# Varying a minibinder against protein yippee-like

The target, protein yippee-like: MCEEAVSTNGGHANGGTTNSTNSANGGTMVKTFQAYLPPTNRTYSCVHCRAHLASHDELISKSFQGSQGRAYLFNSVVNVACGQAEERVLLTGLHAVADIYCECCKTPLGWKYEHAFESSQKYKEGKYIIELAHMIKENGWD

The starting binder, a 75-residue helical minibinder: SPAMERFLAFALGPGGFDEREFREFAEEVTEDELEELIAEGEREVEEYRHRPKMRRNFQRALKILRRRLAEVRRQ

In silico complex, binder last:
């Protein structure tokens, strides 16, 4: 995993629908990310750099686990870089998974399910796991 | 469909079947979605007739969905 997932200077959003390459907000310390989620959506952001990661509307399941504790399964994410997919035997059988990272600050986030070999597990294909330890609820939560 | 993917995750995912969260989910879906989920759950119970844990999860889900559909139809 790892060698293809990272650009610290040129950052590219996987699966983002829009790119923002400039900021004209007038501040000297404005942080700009590759993609932003609508501010009215309940949003999860990277705990380190506050890049948007996922909308709550894309949440599939809260019942997953990673090495740092609970993890959420999302249909889609933004500002995420994927490593190389590798086959791993998980609790639910053989899968091909790629570790994923915050594209902006390179914090490990979780993994993407590339392939599930058991038919009962195919609902996970193309979906993303982010561990709760790496995200914070930010916009839209009240 | 997003409702279908969430349904399958409740029944087939790791960590067991969380009935409380599933009841909350059932309150969020439409009558048409409830009908679709029930039809799928019935197919899955048969599909997993030889996998007791998964079959039980679908049976528990079906009970909740059927109760919710009856509630929605009374309104």
């Amino acid at each position: 995993m790892c060698e293809e997932a990272v650009s610290t200077n040129g950052g590219h959003a996987n699966g983002g629908t829009t790119n923002s390459t400039n900021s004209a907000n007038g501040g000297t310390m404005v942080k700009t990310f590759q993609a932003y989620l609508p501010p009215t959506n309940r949003t999860y952001s990277c705990v380190h750099c506050r890049a948007h990661l996922a909308s709550h509307d894309e949440l599939i399941s809260k019942s997953f686990q990673g090495s740092q504790g609970r993890a959420y399964l999302f249909n889609s994410v933004v500002n995420v870089a994927c490593g190389q997919a590798e086959e791993r035997v998980l609790l639910t059988g053989l899968h091909a998974v790629a570790d994923i990272y915050c594209e902006c600050c390179k914090t490990p986030l979780g993994w993407k399910y590339e392939h599930a070999f058991e038919s009962s597990q195919k609902y996970k294909e193309g979906k993303y796991i982010i561990e709760l330890a790496h995200m914070i609820k930010e916009n839209g939560w009240d | 469909s997003p409702a279908m993917e969430r349904f399958l995750a409740f029944a087939l995912g790791p960590g067991g079947f969380d009935e409380r969260e599933f009841r909350e989910f059932a309150e969020e879906v439409t009558e048409d979605e409830l009908e679709e989920l029930i039809a799928e759950g019935e197919r899955e119970v048969e599909e997993y007739r030889h996998r007791p844990k998964m079959r039980r999860n679908f049976q528990r889900a079906l009970k909740i969905l059927r109760r919710r559909l009856a509630e929605v139809r009374r309104q």

The site on the target included the nonpolar loop residues Ile60 and Phe64, a helical stretch carrying Ser120, Gln121 and Tyr123, and Lys127 on a strand. The binder met it mainly with its first helix, joined by Pro14 in the following loop and Tyr48 in its third helix.

All structures and binding effects described here were predicted by computer, not measured in a laboratory. Each candidate was built on and compared with the baseline, the best design up to that point.

Candidate 1. Here's what E5I/A9I did to the binder: it sharply lowered predicted affinity. In the first helix, Glu5 had formed a salt bridge with target Lys127, and Ala9 had rested against target Tyr123. With both replaced by isoleucine, the binder could not be placed reliably. This candidate could not separate the two changes, and neither was kept.

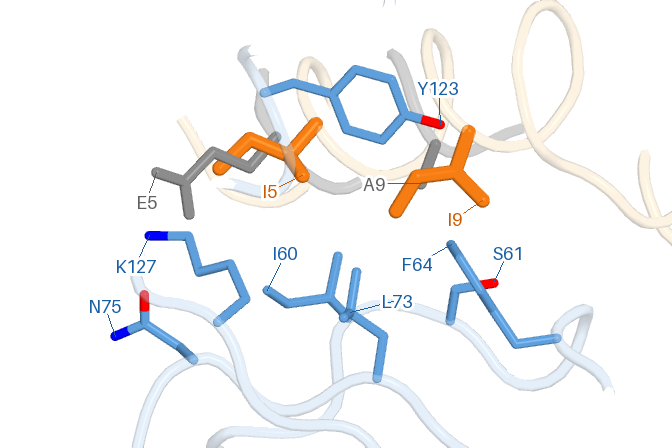
E5I/A9I, with old side chains in gray, new ones in orange and target residues, including Ile60, Tyr123 and Lys127, in blue. Here and below, any dashes link polar atoms that lie close in one sampled model; the text counts only contacts that most of the models share.

Candidate 2. The outcome of E5Y/L12K was a loss of predicted binding. Binder Leu12, in the first helix, had lain against target Ser120 and Tyr123 while its backbone hydrogen-bonded to Gln121. No trustworthy arrangement emerged for the variant, which was dropped. Burying a charge at position 12 may have been costly, though the bulky tyrosine at 5 could also have contributed.

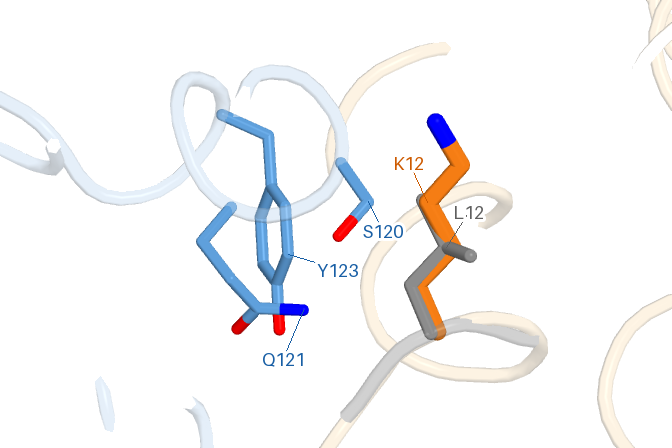
L12K laid onto the earlier design's pose, beside target Ser120, Gln121 and Tyr123.

Candidate 3. Following P14Y, the complex showed severely impaired binding in the prediction. The binder's loop proline had nestled against target Phe64, and with tyrosine the docking became uncertain. Proline restricts the backbone while offering a compact nonpolar surface, and a large aromatic side chain probably could not fill both roles. The baseline stood.

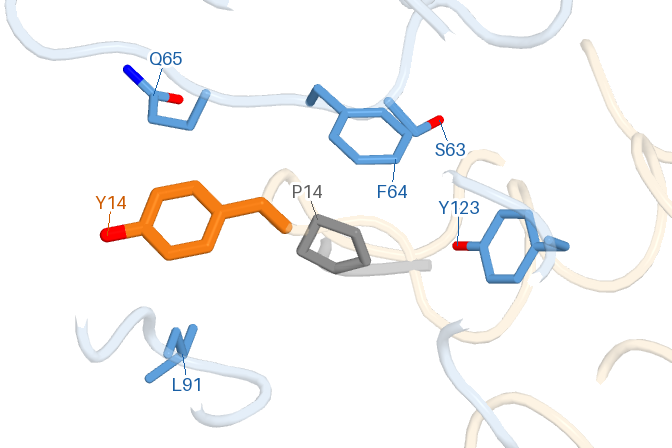
P14Y near target Ser63, Phe64 and Gln65.

Candidate 4. The binder was altered by R6M, and its predicted grip loosened. Arg6, in the first helix, had leaned on target Ile60, whereas the methionine variant found no dependable position. Methionine would ordinarily suit an isoleucine neighbor, so the result suggested that arginine's reach or polar tip also mattered. Arg6 stayed.

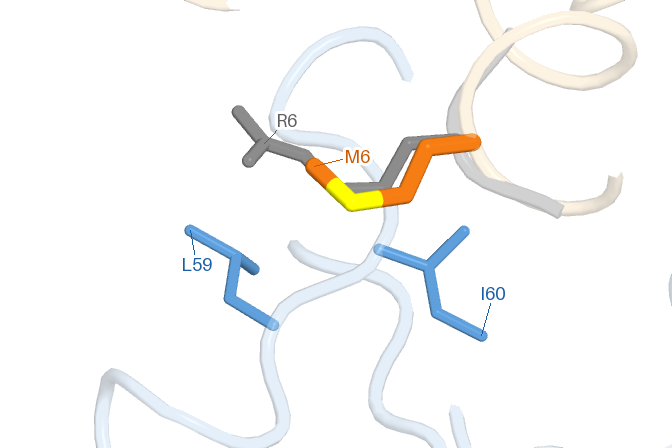
R6M beside target Leu59 and Ile60.

Candidate 5. Here's what A9T did: it greatly lowered computed affinity. Binder Ala9 had presented just a methyl group to target Tyr123, and with threonine the complex could not be modelled confidently. Threonine branches close to the backbone, which may have crowded a tight spot and is less favorable in a helix. It was not kept.

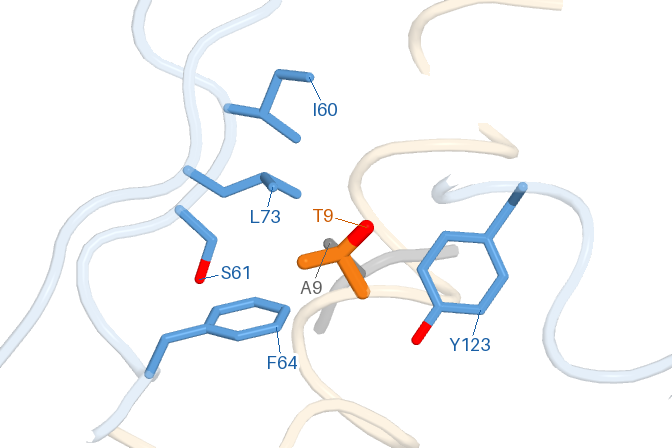
A9T among target Ile60, Ser61, Phe64, Leu73 and Tyr123.

Candidate 6. The outcome of A9I was a large loss of predicted binding. Alanine's contact with target Tyr123 again gave way to an uncertain placement, and the baseline held. Since nonpolar isoleucine fared as poorly as threonine, shape seemed a likelier cause than polarity. This change alone was also enough for a loss like that of candidate 1, leaving the effect of E5I unknown.

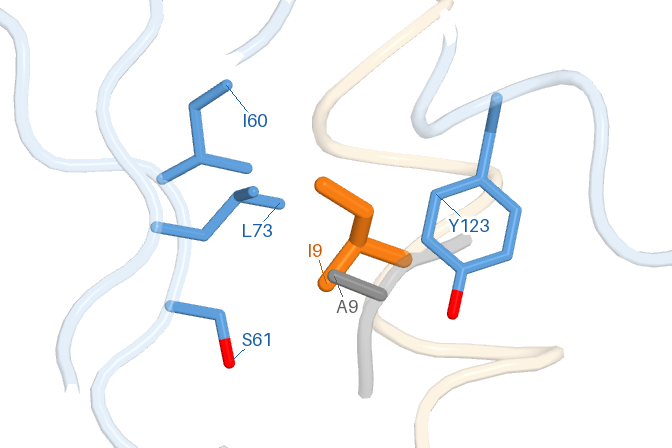
A9I among target Ile60, Ser61, Leu73 and Tyr123.

Candidate 7. Following P14Q, the modelled complex showed impaired binding. The proline that had met target Phe64 was gone, and no reliable interface remained to inspect. Flexible, polar glutamine has little in common with tyrosine, so the shared problem was plausibly the loss of proline itself. Pro14 was retained.

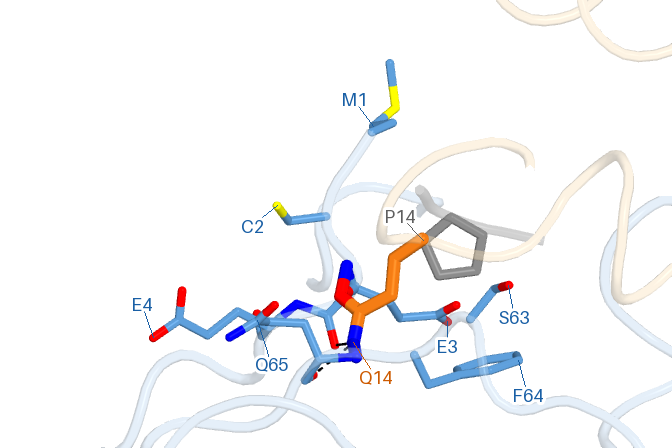
P14Q with target Glu3, Ser63, Phe64 and Gln65.

Candidate 8. The binder was altered by E5L, and its predicted grip tightened greatly. Where glutamate had paired with the charge of target Lys127, leucine packed against both Lys127 and Ile60. Elsewhere, binder Met54 gained contact with target Ser120. Lysine has a long hydrocarbon stem, and covering nonpolar surface there and on Ile60 was probably worth more than a salt bridge competing with water. This became the baseline.

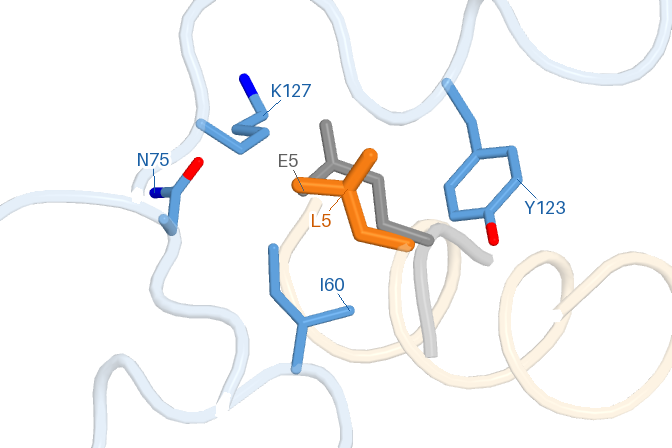
E5L with target Ile60, Asn75, Tyr123 and Lys127.

Candidate 9. Here's what L5M/R6A did to the new baseline: it cut predicted affinity steeply. Binder Leu5 had fitted against target Ile60 and Lys127, but methionine only grazed Ile60 and Tyr123. Shortening Arg6 to alanine left it scarcely reaching Ile60, and the binder shifted on the target. Weakening two neighboring contacts likely unseated the helix, though the blame could not be divided. Both changes were discarded.

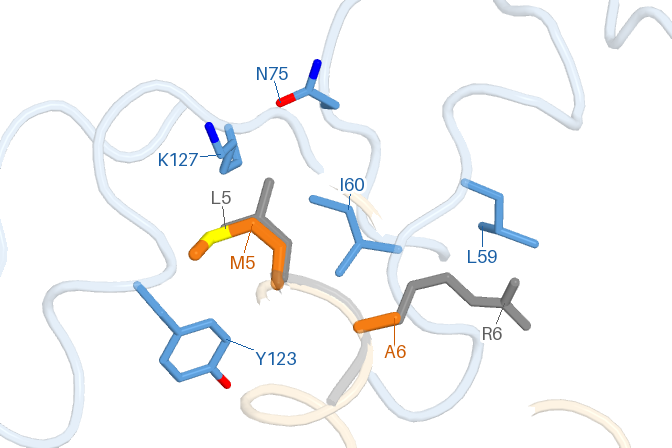
L5M/R6A near target Ile60, Tyr123 and Lys127.

Candidate 10. The outcome of P14Y/R51T was a heavy loss of computed binding. In the baseline, binder Pro14 had touched target Glu3 and Phe64, while Arg51, in another binder loop, had formed a salt bridge with target Glu118. The variant had no convincing placement and was set aside. P14Y had already been very damaging alone, so this said little about Arg51.

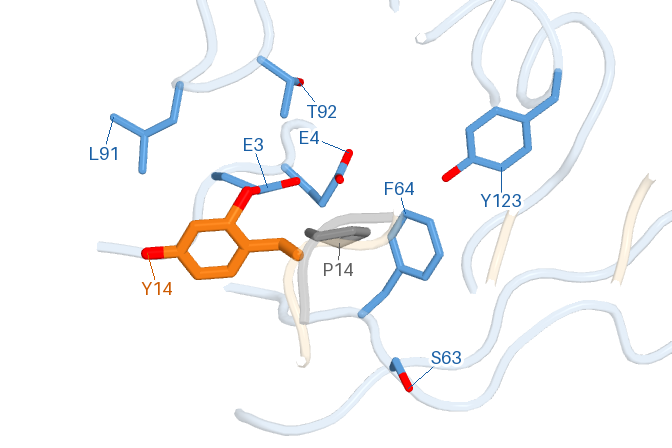
P14Y with target Glu3, Phe64, Leu91 and Tyr123.

Candidate 11. Following E44S/M54F, the complex showed improved predicted binding. Position 44, in the binder's third helix, made no lasting target contact as either glutamate or serine. In the fourth helix, Met54 had sat against target Ser120, whereas phenylalanine only brushed Ser120 and Gln121. The contacts did not explain the gain, and neither change could be credited alone. Both entered the baseline.

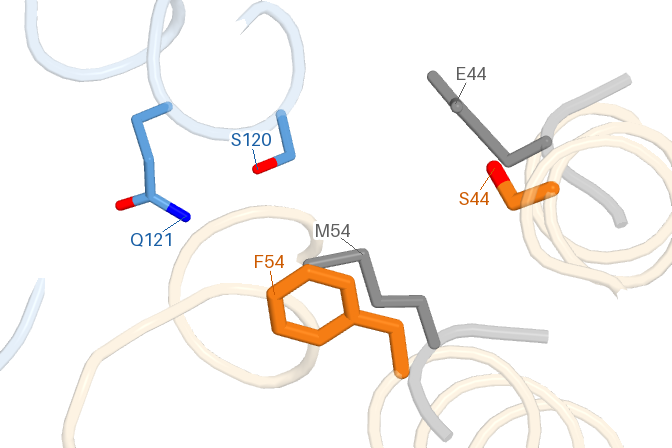
E44S/M54F with target Ser120 and Gln121.

Candidate 12. The binder was altered by A9G, which loosened its modelled grip. Alanine's snug contact with target Tyr123 became glancing contacts with Ser61, Ser63 and Tyr123, and binder Arg6 lost its hold on target Ile60. Glycine probably left a gap and made the helix more flexible. With larger and smaller residues both faring worse, alanine appeared to match the available space, and it stayed.

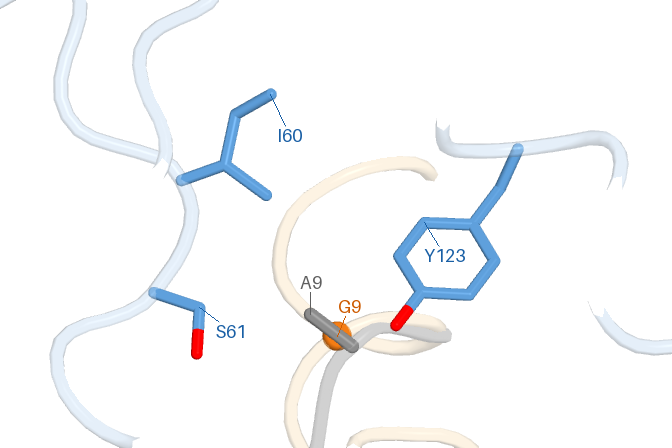
A9G beside target Ile60, Ser61 and Tyr123.

Candidate 13. Here's what E21D did: it left predicted affinity about the same. Glu21, in the binder's second helix, had only skimmed target Ser63, and the shorter aspartate made no persistent contact. Keeping the charge while giving up so marginal a touch apparently cost little. The baseline was unchanged.

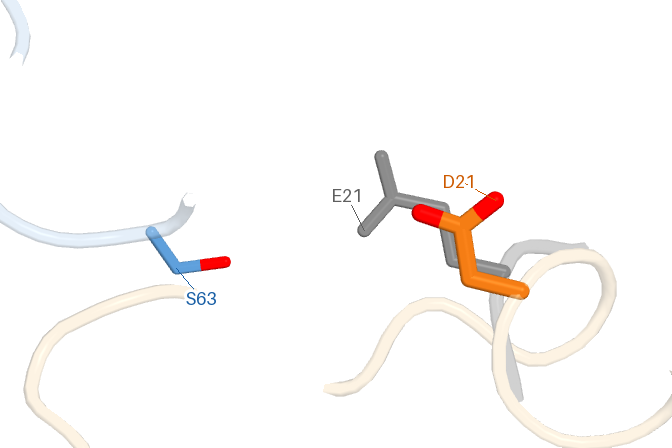
E21D with target Ser63.

Candidate 14. The outcome of P14E/V29A was a large drop in predicted binding. Binder Pro14 had contacted target Glu3 and Phe64; glutamate lay against Phe64, Leu91 and Thr92 and hydrogen-bonded to the backbone of Gln65. Binder loop position 29 had no stable target contact before or after. The new contacts may not have repaid losing proline and putting a charge beside nonpolar residues, although V29A could also have disturbed the binder's fold. Neither was kept.

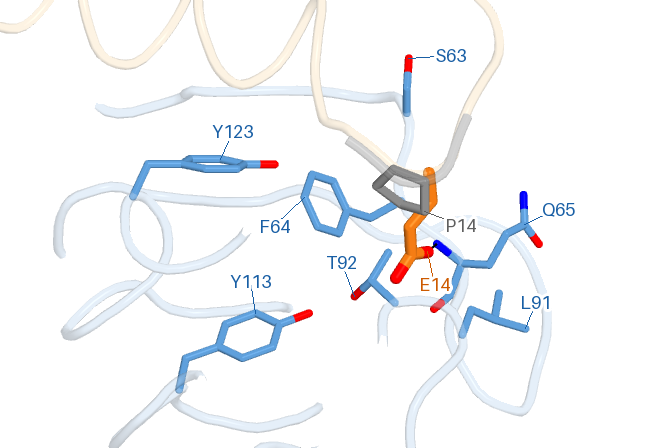
P14E among target Phe64, Gln65, Leu91 and Thr92.

Candidate 15. Following P2I, the complex showed improved binding in the prediction. Pro2, at the start of the binder's first helix, had made no consistent contact, but isoleucine settled against target Glu58 and Asn75. Binder Leu5 also gained contact with target Tyr123, and Arg6 formed hydrogen bonds to the backbone of target Asp57 and Leu59. The larger side chain seemed to extend the interface and seat the helix better. This became the baseline.

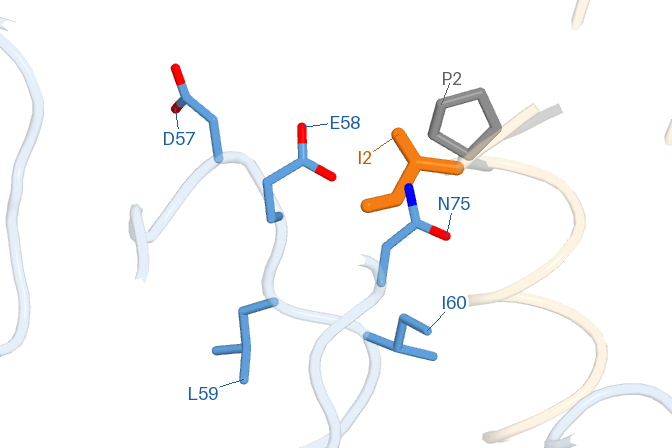
P2I with target Asp57, Glu58, Leu59, Ile60 and Asn75.

Candidate 16. The binder was altered by F54Y, and its predicted grip stayed much as it was. In this baseline Phe54 rested on target Ser120; tyrosine preserved that contact and added a hydrogen bond to target Gln121. Binder Pro14 picked up target Glu3, while Leu5 lost target Tyr123. These shifts may have cancelled, or the new bond may simply have replaced one to water. Phe54 was retained.

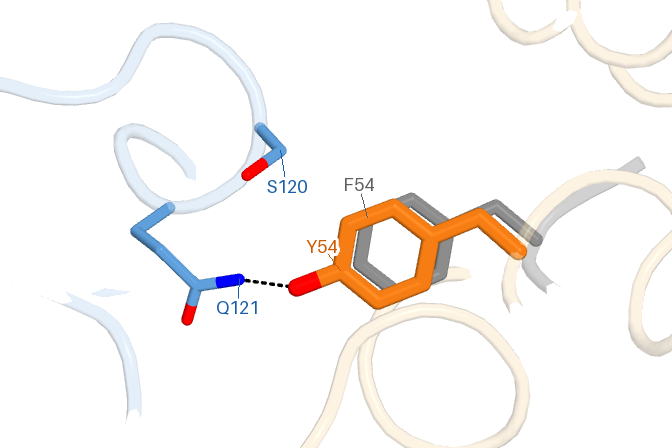
F54Y beside target Ser120 and Gln121.

The best design overall was candidate 15, carrying P2I/E5L/E44S/M54F. It ranked far above the start in predicted binding, and its interface was modelled with confidence.

Its sequence: SIAMLRFLAFALGPGGFDEREFREFAEEVTEDELEELIAEGERSVEEYRHRPKFRRNFQRALKILRRRLAEVRRQ

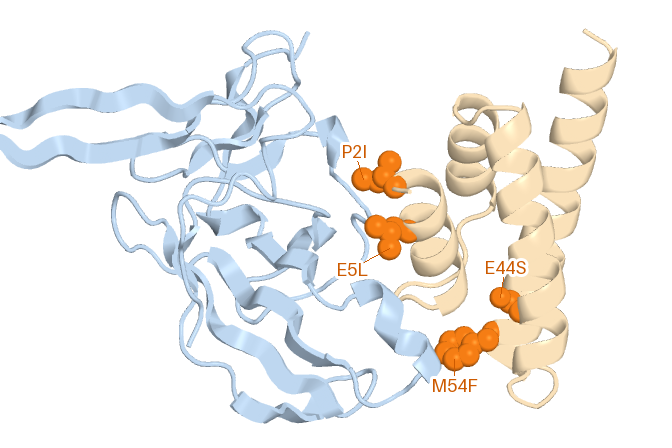
The whole final complex, with the target in pale blue, the binder in pale orange and the side chains of P2I/E5L/E44S/M54F as orange spheres.

The predictions favored a binder whose first helix presented a mostly nonpolar face to this target. That meant isoleucine at binder position 2, against target Glu58 and Asn75, and leucine at 5, against target Ile60, Tyr123 and Lys127. Position 6 did best as arginine, which could both lie along target Ile60 and hydrogen-bond to the nearby backbone. Position 9 called for alanine's small methyl group at target Tyr123, and position 14 for proline at target Phe64.

Binder Leu8 and Leu12 also covered target Tyr123, binder Tyr48 and Phe54 met target Ser120, and binder Arg51 paired with target Glu118. Their individual worth was less clear, though phenylalanine and tyrosine served about equally at 54, and Phe54 had helped as a pair with Ser44. The predictions argued against glutamate at 5, methionine at 6, branched residues or glycine at 9, and replacing Pro14. They also cautioned against assuming that a salt bridge or an extra hydrogen bond makes a better design.